Student: The target is [Ribosomal protein bS18]-alanine N-acetyltransferase from Desulfurobacteriaceae, an enzyme that acetylates the N-terminal alanine of a ribosomal protein. Here is the target sequence: MQSLKLEELSEKHIPDVVKLEKELFNRPYSERTLRKELELPFSFGFVAEKNGEFAGYCLFWIVGDSCEIHRIGVKRVLQGKGIGKLLLKKTLEFCREKGVSEIFLEVSEKNERAISLYRTFGFKDFNRREKYYGNEGALLMKLNIGGKNA
And here is the starting design, a 67-residue minibinder: MTQYEKMLKELKENPEDLKKYINSPKFKEQLEDIEEIAKKQPNGTPSLILRLFLVEAGILPDIPFEA

Predicted complex (target, then binder):
């Protein structure tokens, strides 16, 4: 039986995350950057494994009652199988437990698959930045979620 | 900005001091200030302001968020 598991992002995952970063992004995070992220008390992440193999990860910050998602990445050969959705769902659950009320993200305007995923979760357009990823613009999206009791 | 610049230089030159700074009462005050600053910016979020701070400090690279 195939298994899909999540665990907390930690130092042991860095080699796989570096490799994924180079696969997916024009400006990949380095090993040094990822080690710094793990030291930050407001930085969190999860790793998805499929049948014991690294499949993808997410990285996000929680500052006050807001969250910013930095990365949700899935190996290209494993995309379209619900792994990104699982990572996002886990991020939202974690944010709710921490009392977060707003979640922000930035995504390339050309990344139609990711934008469709975020809209499925109720993210709405918030703003745009022109020529932010080279010649591509960035779409800024926001999701309001239930926070801690008033 | 001179005290801020001096502190950033010291943190960059002494990486172990990053843990000490992040766990300090001063950093916690700066987080509260960052939230206030972000509320005054039409396109700002607390994370965007904090990122600019950490990039200026040389702690993180100037790589934009991309979800």
């Amino acid at each position: 039986m195939q298994s899909l598991k999540l665990e907390e992002l930690s130092e042991k995952h860095i080699p796989d995350v570096v490799k994924l970063e180079k696969e997916l992004f024009n400006r990949p995070y380095s090993e040094r950057t990822l080690r710094k992220e793990l030291e930050l008390p407001f930085s969190f992440g999860f790793v998805a494994e499929k049948n014991g193999e690294f499949a993808g990860y997410c990285l996000f910050w929680i500052v006050g009652d807001s969250c910013e998602i930095h990365r949700i990445g899935v190996k290209r050969v494993l995309q379209g199988k619900g792994i990104g959705k699982l990572l996002l769902k886990k991020t939202l659950e974690f944010c709710r437990e921490k009392g977060v009320s707003e979640i922000f993200l930035e995504v390339s305007e050309k990344n139609e698959r990711a934008i469709s995923l975020y809209r499925t979760f109720g993210f709405k357009d918030f703003n745009r930045r022109e020529k932010y990823y080279g010649n591509e613009g960035a779409l800024l999206m926001k999701l309001n979620i239930g926070g801690k009791n008033a | 900005m001179t005290q801020y610049e001096k502190m950033l230089k010291e943190l960059k030159e002494n990486p172990e001091d990053l843990k000490k700074y992040i766990n300090s009462p001063k950093f916690k005050e700066q987080l509260e200030d960052i939230e206030e600053i972000a509320k005054k910016q039409p396109n700002g979020t607390p994370s965007l302001i904090l990122r600019l701070f950490l990039v200026e400090a040389g702690i993180l690279p100037d790589i934009p968020f991309e979800a």
How does it sit on the target?

Tutor: Two stretches do most of the touching. Helix 4 of the binder lays P46, L50, R51 and L54 over the target's F42, W61, V63 and S66, while S47 and T45 reach the target's E68. The C-terminal tail, from L60 to A67, then runs across the target. Its I63 rests on the target's R27 and Y29, P64 on Y132 and Y133, and F65 on E68 and H70. E66 and A67 pair backbone to backbone with the target's H70 and E106. Off to one side, the binder's I22 and F27 touch the target's P41 and F42, and N43 hydrogen-bonds to N127. One caution: both these structures and the verdicts on binding come out of computer prediction, and nobody has measured them.

Student: Trial 1 combines I22Q, in helix 2, with P64A, in the tail. How does the pair do?

Tutor: It is predicted to bind more weakly, so the starting design remains the parent. I22 sits on the target's P41, and P64 lies against two tyrosines, Y132 and Y133. The model can't place the variant reliably, so there are no new contacts to compare. A likely factor is that polar glutamine suits the greasy spot at P41 less well, but the two substitutions aren't separated.

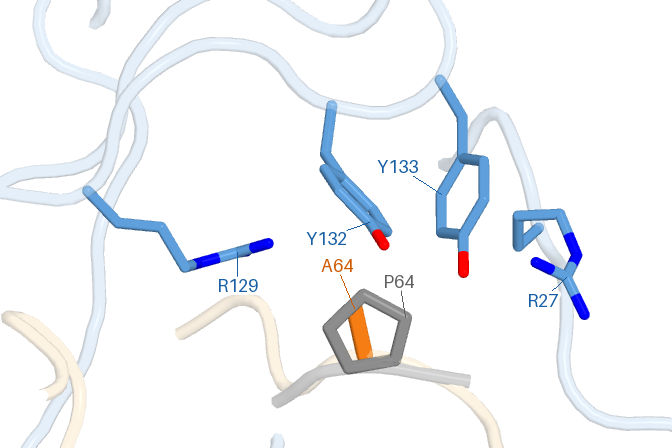
Close-up of P64A, old side chain gray and new one orange, with the target's R27, R129, Y132 and Y133 in blue. Dashes in these pictures mark polar contacts in a single prediction; the text counts only contacts that most of the models share.

Student: Trial 2 makes P46Y and R51E, both in helix 4.

Tutor: This variant is predicted to bind much more weakly, and the parent stands. P46 touches the target's V63 and S66, and R51 lies along the ring of W61. Again no trustworthy placement emerges. R51E reverses a charge and P46Y adds a large ring, so either could plausibly disturb the helix's fit; the trial can't say which matters more.

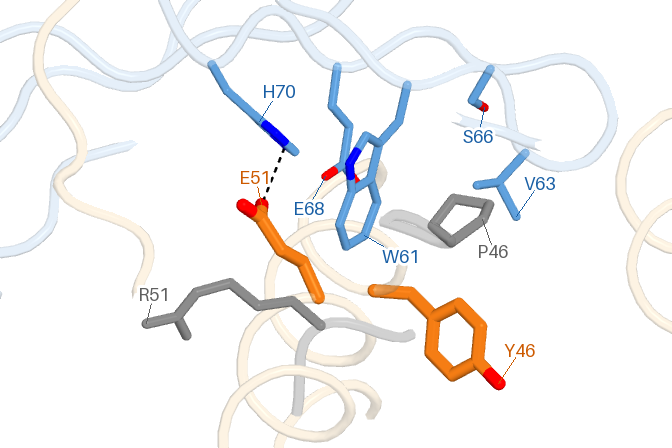
Close-up of R51E and P46Y, with the target's W61, V63, S66, E68 and H70.

Student: Trial 3 goes to the tail with L60R and F65S. What is the prediction?

Tutor: Weaker binding than the parent, which is kept. L60 covers part of the target's W61. F65 rests on E68 and H70, and its backbone hydrogen-bonds to Y133. With the variant's position unresolved, the best inference is that arginine and serine give up greasy surface that the parent uses here.

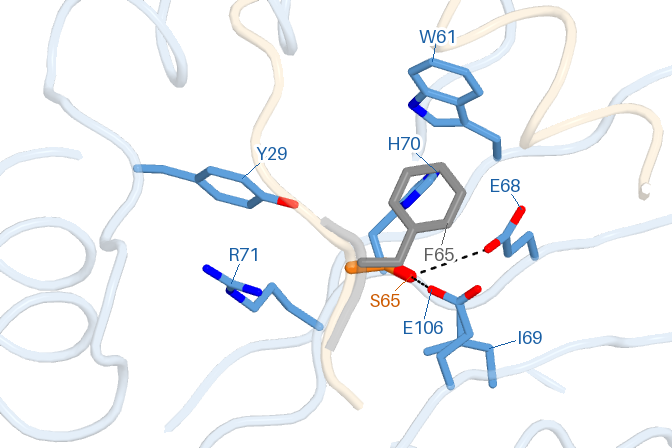
Close-up of F65S, with the target's Y29, W61, E68, I69, H70, R71 and E106.

Student: In trial 4, P46K in helix 4 joins L60Y and D62V in the tail.

Tutor: The trio is expected to bind much more weakly, so it is dropped. In the parent, P46 meets the target's V63 and S66, L60 meets W61, and D62 hydrogen-bonds to R27 through its backbone. The pose is too uncertain to show what replaces them. Lysine puts a charge beside greasy V63, which may hurt, but three changes at once leave the blame open.

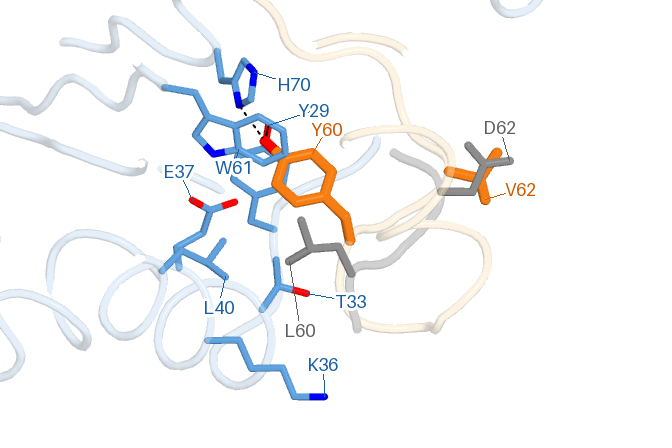
Close-up of L60Y and D62V, with the target's Y29, T33, K36, E37, L40, W61 and H70.

Student: Trial 5 brings I22L in helix 2, plus Q41M and N43G in the loop before helix 4. Where does that land?

Tutor: It is predicted to bind more tightly, and it becomes the new parent. L22 touches the target's F42 as well as P41, where I22 reached only P41. N43's hydrogen bond to the target's N127 gives way to one from G43's backbone to R129. Residue 41 has no lasting contact before or after, and L60 additionally meets K36. The extra greasy contact at F42 probably helps, though the trial doesn't isolate it.

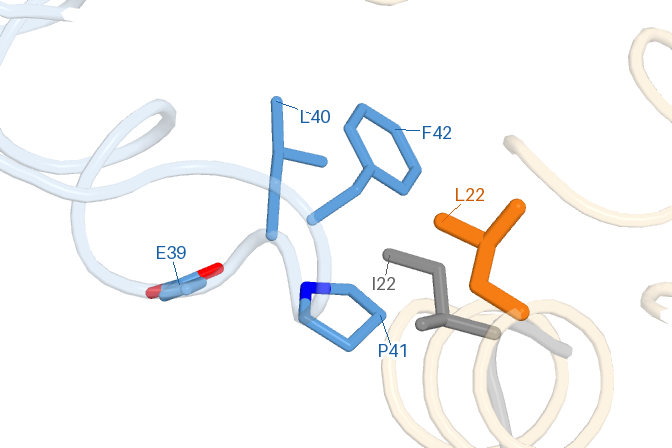
Close-up of I22L, with the target's E39, L40, P41 and F42.

Student: Trial 6 makes D17E, in a loop, and A67P, at the last residue of the tail.

Tutor: Binding is predicted to be weaker, and the parent from trial 5 stays. Residue 17 doesn't engage the target in either version. A67 hydrogen-bonds through its backbone to the target's H70, E106 and Y118. P67 still touches I69, H70, L105 and E106, but those hydrogen bonds are gone. Proline's ring closes onto its own backbone nitrogen, which likely makes it a poor fit where backbone hydrogen bonds matter.

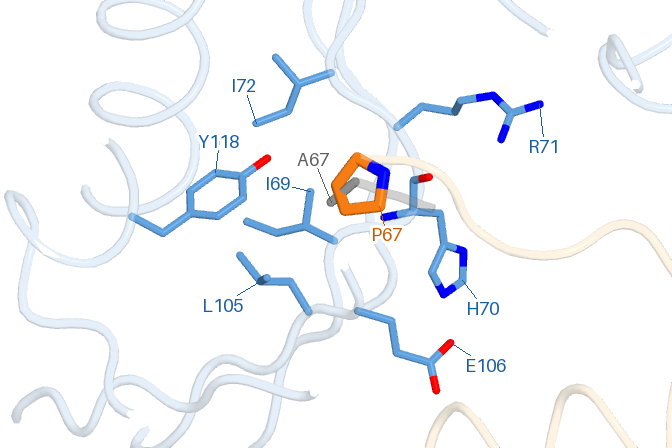
Close-up of A67P, with the target's I69, H70, R71, I72, L105, E106 and Y118.

Student: Next, trial 7: E35K in helix 3 and I49W in helix 4.

Tutor: The variant comes out as a weaker predicted binder, so the parent is unchanged. E35 only grazes the target's V63, G64 and D65; K35 settles on G64 but forms no salt bridge with D65. Residue 49 touches nothing on the target, even as tryptophan. Elsewhere L60 loses K36. These contacts don't fully explain the drop.

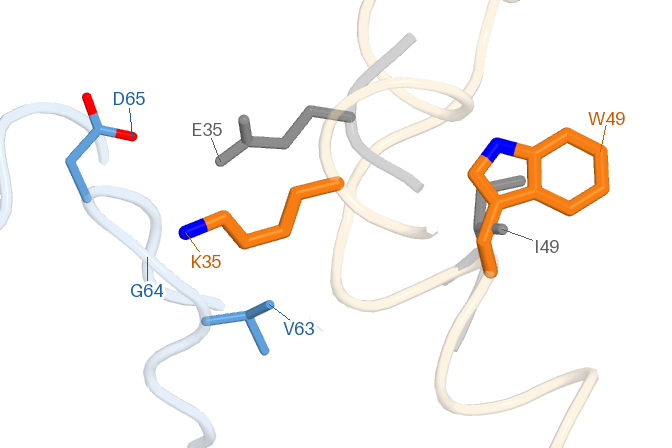
Close-up of E35K and I49W, with the target's V63, G64 and D65.

Student: Trial 8 substitutes M7I in helix 1 and P15S in a loop.

Tutor: This one is predicted to bind more tightly and replaces the parent. Neither residue contacts the target, old or new. The interface shifts only a little: L22 gains the target's L40, and P46 loses S66. The contacts don't account for the gain. An effect inside the binder is possible, but nothing here shows it.

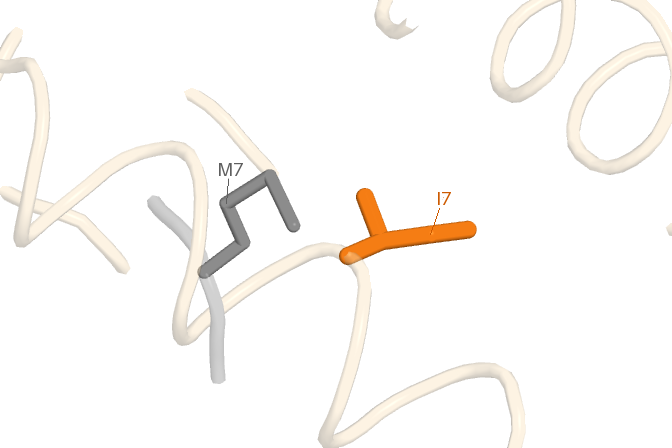
Close-up of M7I, with the old binder laid onto the new pose; no target residue is close enough to be drawn.

Student: Trial 9 returns to two earlier positions with L22I and G43N.

Tutor: Much weaker binding is predicted, and the parent from trial 8 holds. I22 keeps the target's L40 and P41 but loses F42, and its neighbor N23 loses P41. G43 only skims the target here, whereas N43 forms a hydrogen bond to N127. So gaining a hydrogen bond doesn't rescue the design. Isoleucine is as greasy as leucine but branches closer to the backbone, and that shape may suit this pocket less well.

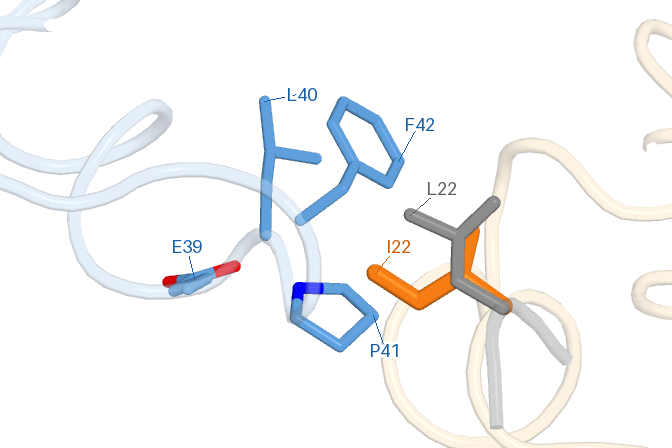
Close-up of L22I, with the target's E39, L40, P41 and F42.

Student: Trial 10 has four substitutions: P42V in the loop, L50M and R51A in helix 4, and I63E in the tail.

Tutor: Together they are predicted to bind much more weakly, so the parent remains. M50 holds on to the target's F42 and W61, and A51 still touches W61. V42 loses a glancing contact with N127. The clearest change is at 63, where I63 rests on R27 and Y29 but E63 keeps only Y29. Trading a greasy side chain for a charged one may be costly there, though four changes came together.

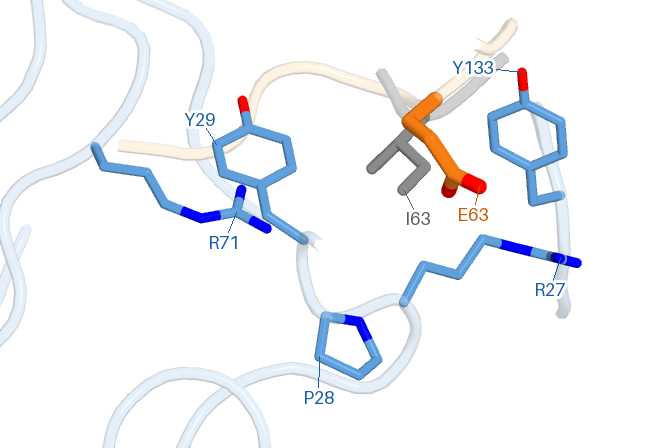
Close-up of I63E, with the target's R27, P28, Y29, R71 and Y133.

Student: Trial 11 also has four: E10W in helix 1, L22I in helix 2, E35K in helix 3 and L48Y in helix 4.

Tutor: It is predicted to bind more weakly than the parent, which is kept. W10 finds nothing on the target, and K35 only brushes G64, as E35 does. Y48 gains a contact with the target's R129. On the other side, I22 loses L40, N23 loses P41 and F27 loses F42. The thinner contact around P41 and F42 fits the result, but no single substitution can be blamed.

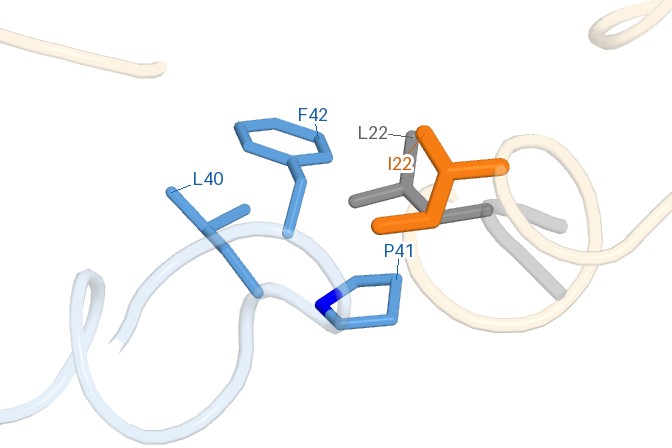
Close-up of L22I, with the target's L40, P41 and F42.

Student: Trial 12 pairs L22M in helix 2 with P61L in the tail.

Tutor: The prediction is much weaker binding, and the parent survives. M22 loses all of L22's contacts with the target's L40, P41 and F42, while L11 moves in on P41 and F42 instead. L61 merely grazes T33, which P61 touches firmly. N23, F27 and I59 each lose a contact too. Methionine is greasy but more flexible than leucine, so it may hold this spot less well.

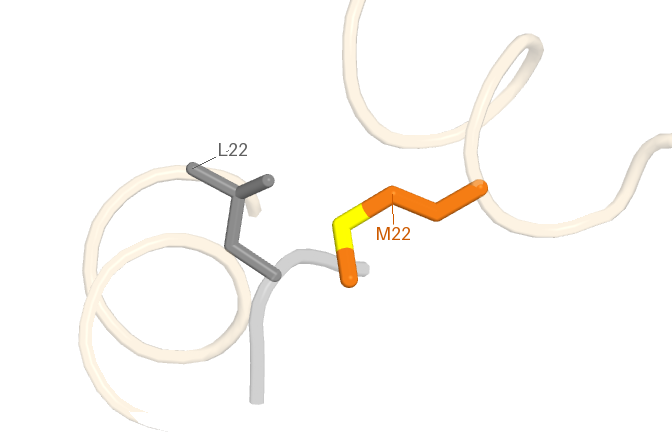
Close-up of L22M, with the old binder laid onto the new pose; no target residue is close enough to be drawn.

Student: Trial 13 is K20E in helix 2 and F53M in helix 4.

Tutor: Tighter binding is predicted, and this variant becomes the parent. Neither residue meets the target before or after. Elsewhere, E35's side chain now hydrogen-bonds to the backbone of the target's D65 and L50 adds V63, while L22 gives up L40. Those shifts may contribute, but how the two substitutions would cause them isn't clear.

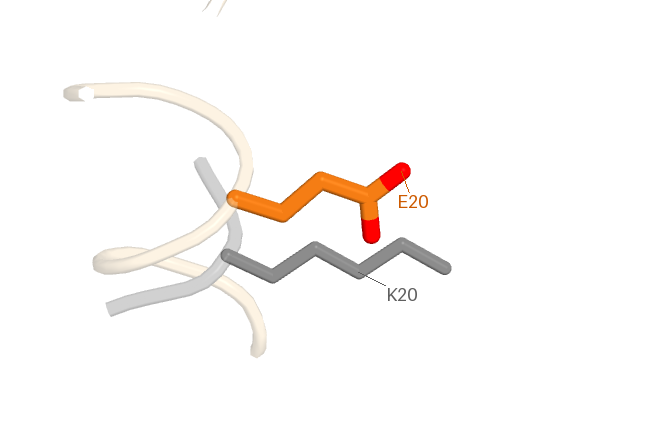
Close-up of K20E; no target residue is close enough to be drawn.

Student: In trial 14, L22D is joined by F65Y and E66N in the tail.

Tutor: The variant is expected to bind much more weakly, so it isn't carried forward. D22 loses the target's P41 and F42 altogether. Y65 keeps E68 and H70 and adds a hydrogen bond to H70, but drops E106. N66 keeps F25 and the backbone pairing with H70, but drops Y133. The likeliest single cost is a charged aspartate at a greasy spot, though the tail changes may add to it.

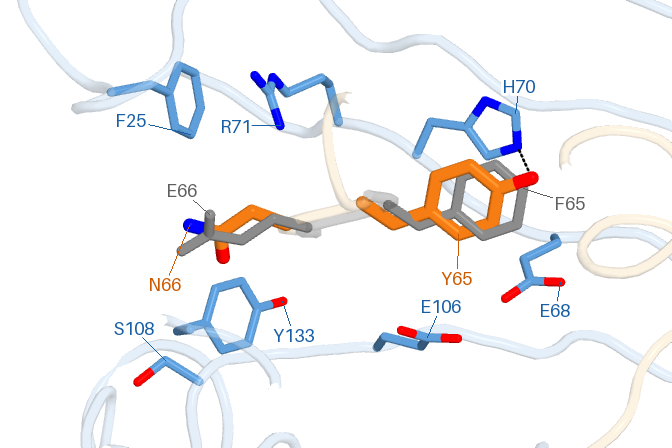
Close-up of F65Y and E66N, with the target's F25, E68, H70, R71, E106, S108 and Y133.

Student: Trial 15 puts two lysines in the tail, I63K and A67K.

Tutor: It is predicted to bind more weakly, and the parent from trial 13 stays. K63 loses its hold on the target's R27 and Y29, and K67 loses the backbone hydrogen bonds to E106 and Y118. D62 and P64 let go of their partners as well. New contacts, including a salt bridge from R51 to the target's E37, don't make up for it. A lysine near positively charged R27 probably invites repulsion.

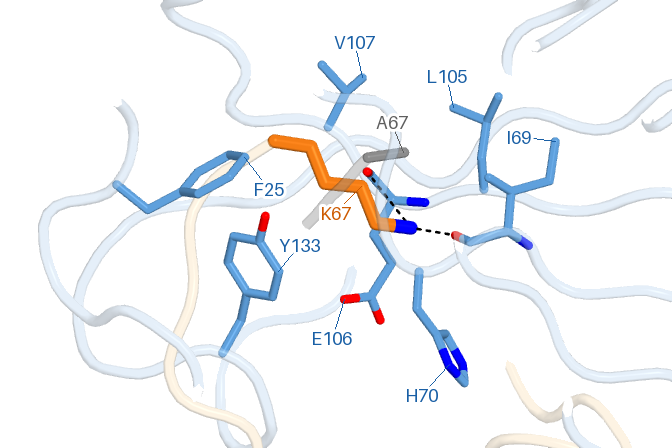
Close-up of A67K, with the target's F25, I69, H70, L105, E106, V107 and Y133.

Student: Trial 16 combines Q3I in helix 1, Q30H and E35K in helix 3, and L50M in helix 4.

Tutor: This set is predicted to bind more tightly, making it the new parent. Residues 3 and 30 stay clear of the target. E35 carries the same charge as the nearby D65 of the target; K35 forms a salt bridge with it. M50 keeps F42 and W61 but gives up V63, and P46 regains S66. Opposite charges at 35 offer a sensible partial reason, not a proven one.

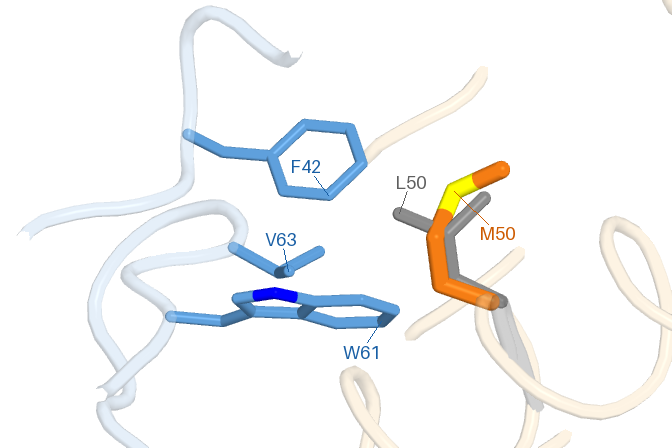
Close-up of L50M, with the target's F42, W61 and V63.

Student: Trial 17 tries E20K and L22I in helix 2 with G43K in the loop.

Tutor: Much weaker binding is predicted, so the parent doesn't change. I22 keeps both the target's P41 and F42 this time. K43 touches N127 and its side chain hydrogen-bonds to the backbone of R128, but G43's backbone hydrogen bond to R129 is lost. F65 also loses E106. Adding a positive charge beside two arginines may be unfavorable, although the other substitutions could share the cost.

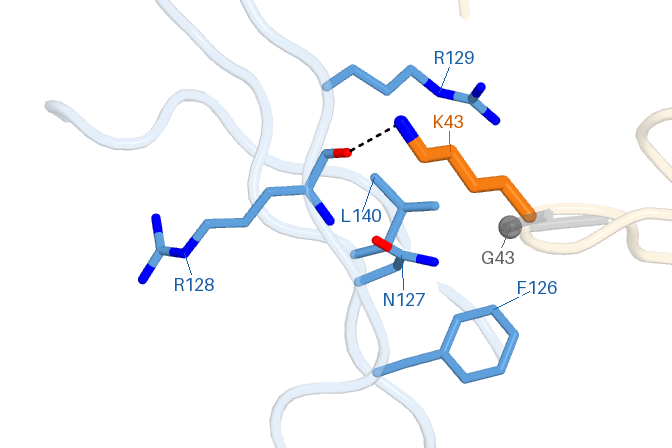
Close-up of G43K, with the target's F126, N127, R128, R129 and L140.

Student: Trial 18 changes the tail with I63F and A67P.

Tutor: The result is weaker predicted binding, and the parent holds. The whole pose shifts. F63 swaps the target's R27 and Y29 for Y133, and P67 loses every contact A67 had. I59 and L60 let go of K36, and D62 loses R27. As in trial 6, proline at 67 goes with lost backbone hydrogen bonds, which likely matters, but I63F may contribute.

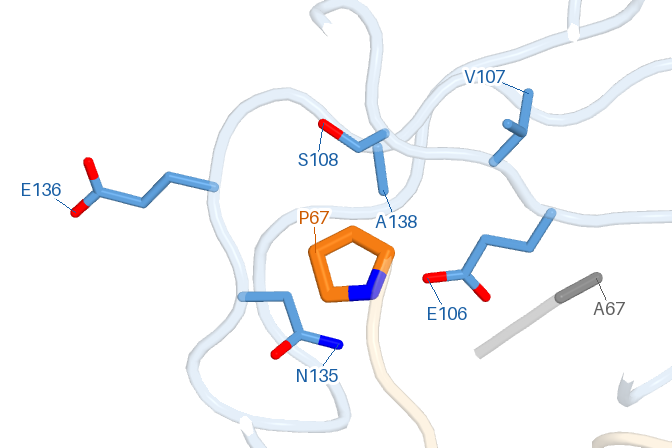
Close-up of A67P, with the old binder laid onto the new pose and the target's E106, V107, S108, N135, E136 and A138.

Student: So which design comes out on top?

Tutor: The one from trial 16. It is predicted to bind much more tightly than the starting design, and it combines the substitutions of trials 5, 8, 13 and 16. The final sequence: MTIYEKILKELKENSEDLKEYLNSPKFKEHLEDIKEIAKKMPGGTPSLIMRLMLVEAGILPDIPFEA

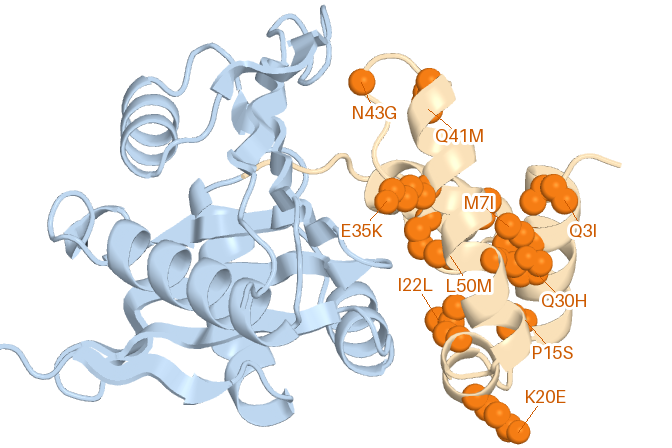
The whole final complex, target pale blue and binder pale orange, with side chains that differ from the start as orange spheres.

Student: What does this target want from a binder, then?

Tutor: The predictions favor three things. First, a greasy helix face over the target's F42, W61 and V63: P46, L50 or M50, and L54, with R51 lying on W61. Both replacements of P46 and both of R51 sit in variants that fare much worse. Methionine at 50 appears in one weaker variant and one tighter one, so it seems tolerated rather than clearly better.

Second, leucine at 22 against P41 and F42. Glutamine, aspartate, methionine and isoleucine there all come with weaker predicted binding, though always alongside other changes.

Third, an undisturbed tail. Position 63 favors isoleucine over glutamate, lysine or phenylalanine; 65 favors phenylalanine over serine or tyrosine; and 67 favors a small alanine whose backbone can pair with the target. Avoid proline or lysine at 67.

Two smaller points carry more doubt. Glycine at 43 looks better than asparagine or lysine. Lysine at 35 can pair with the target's D65, but it also appears in two weaker variants where that salt bridge doesn't form. Finally, some gains come with substitutions that never touch the target, so contacts alone don't tell the whole story.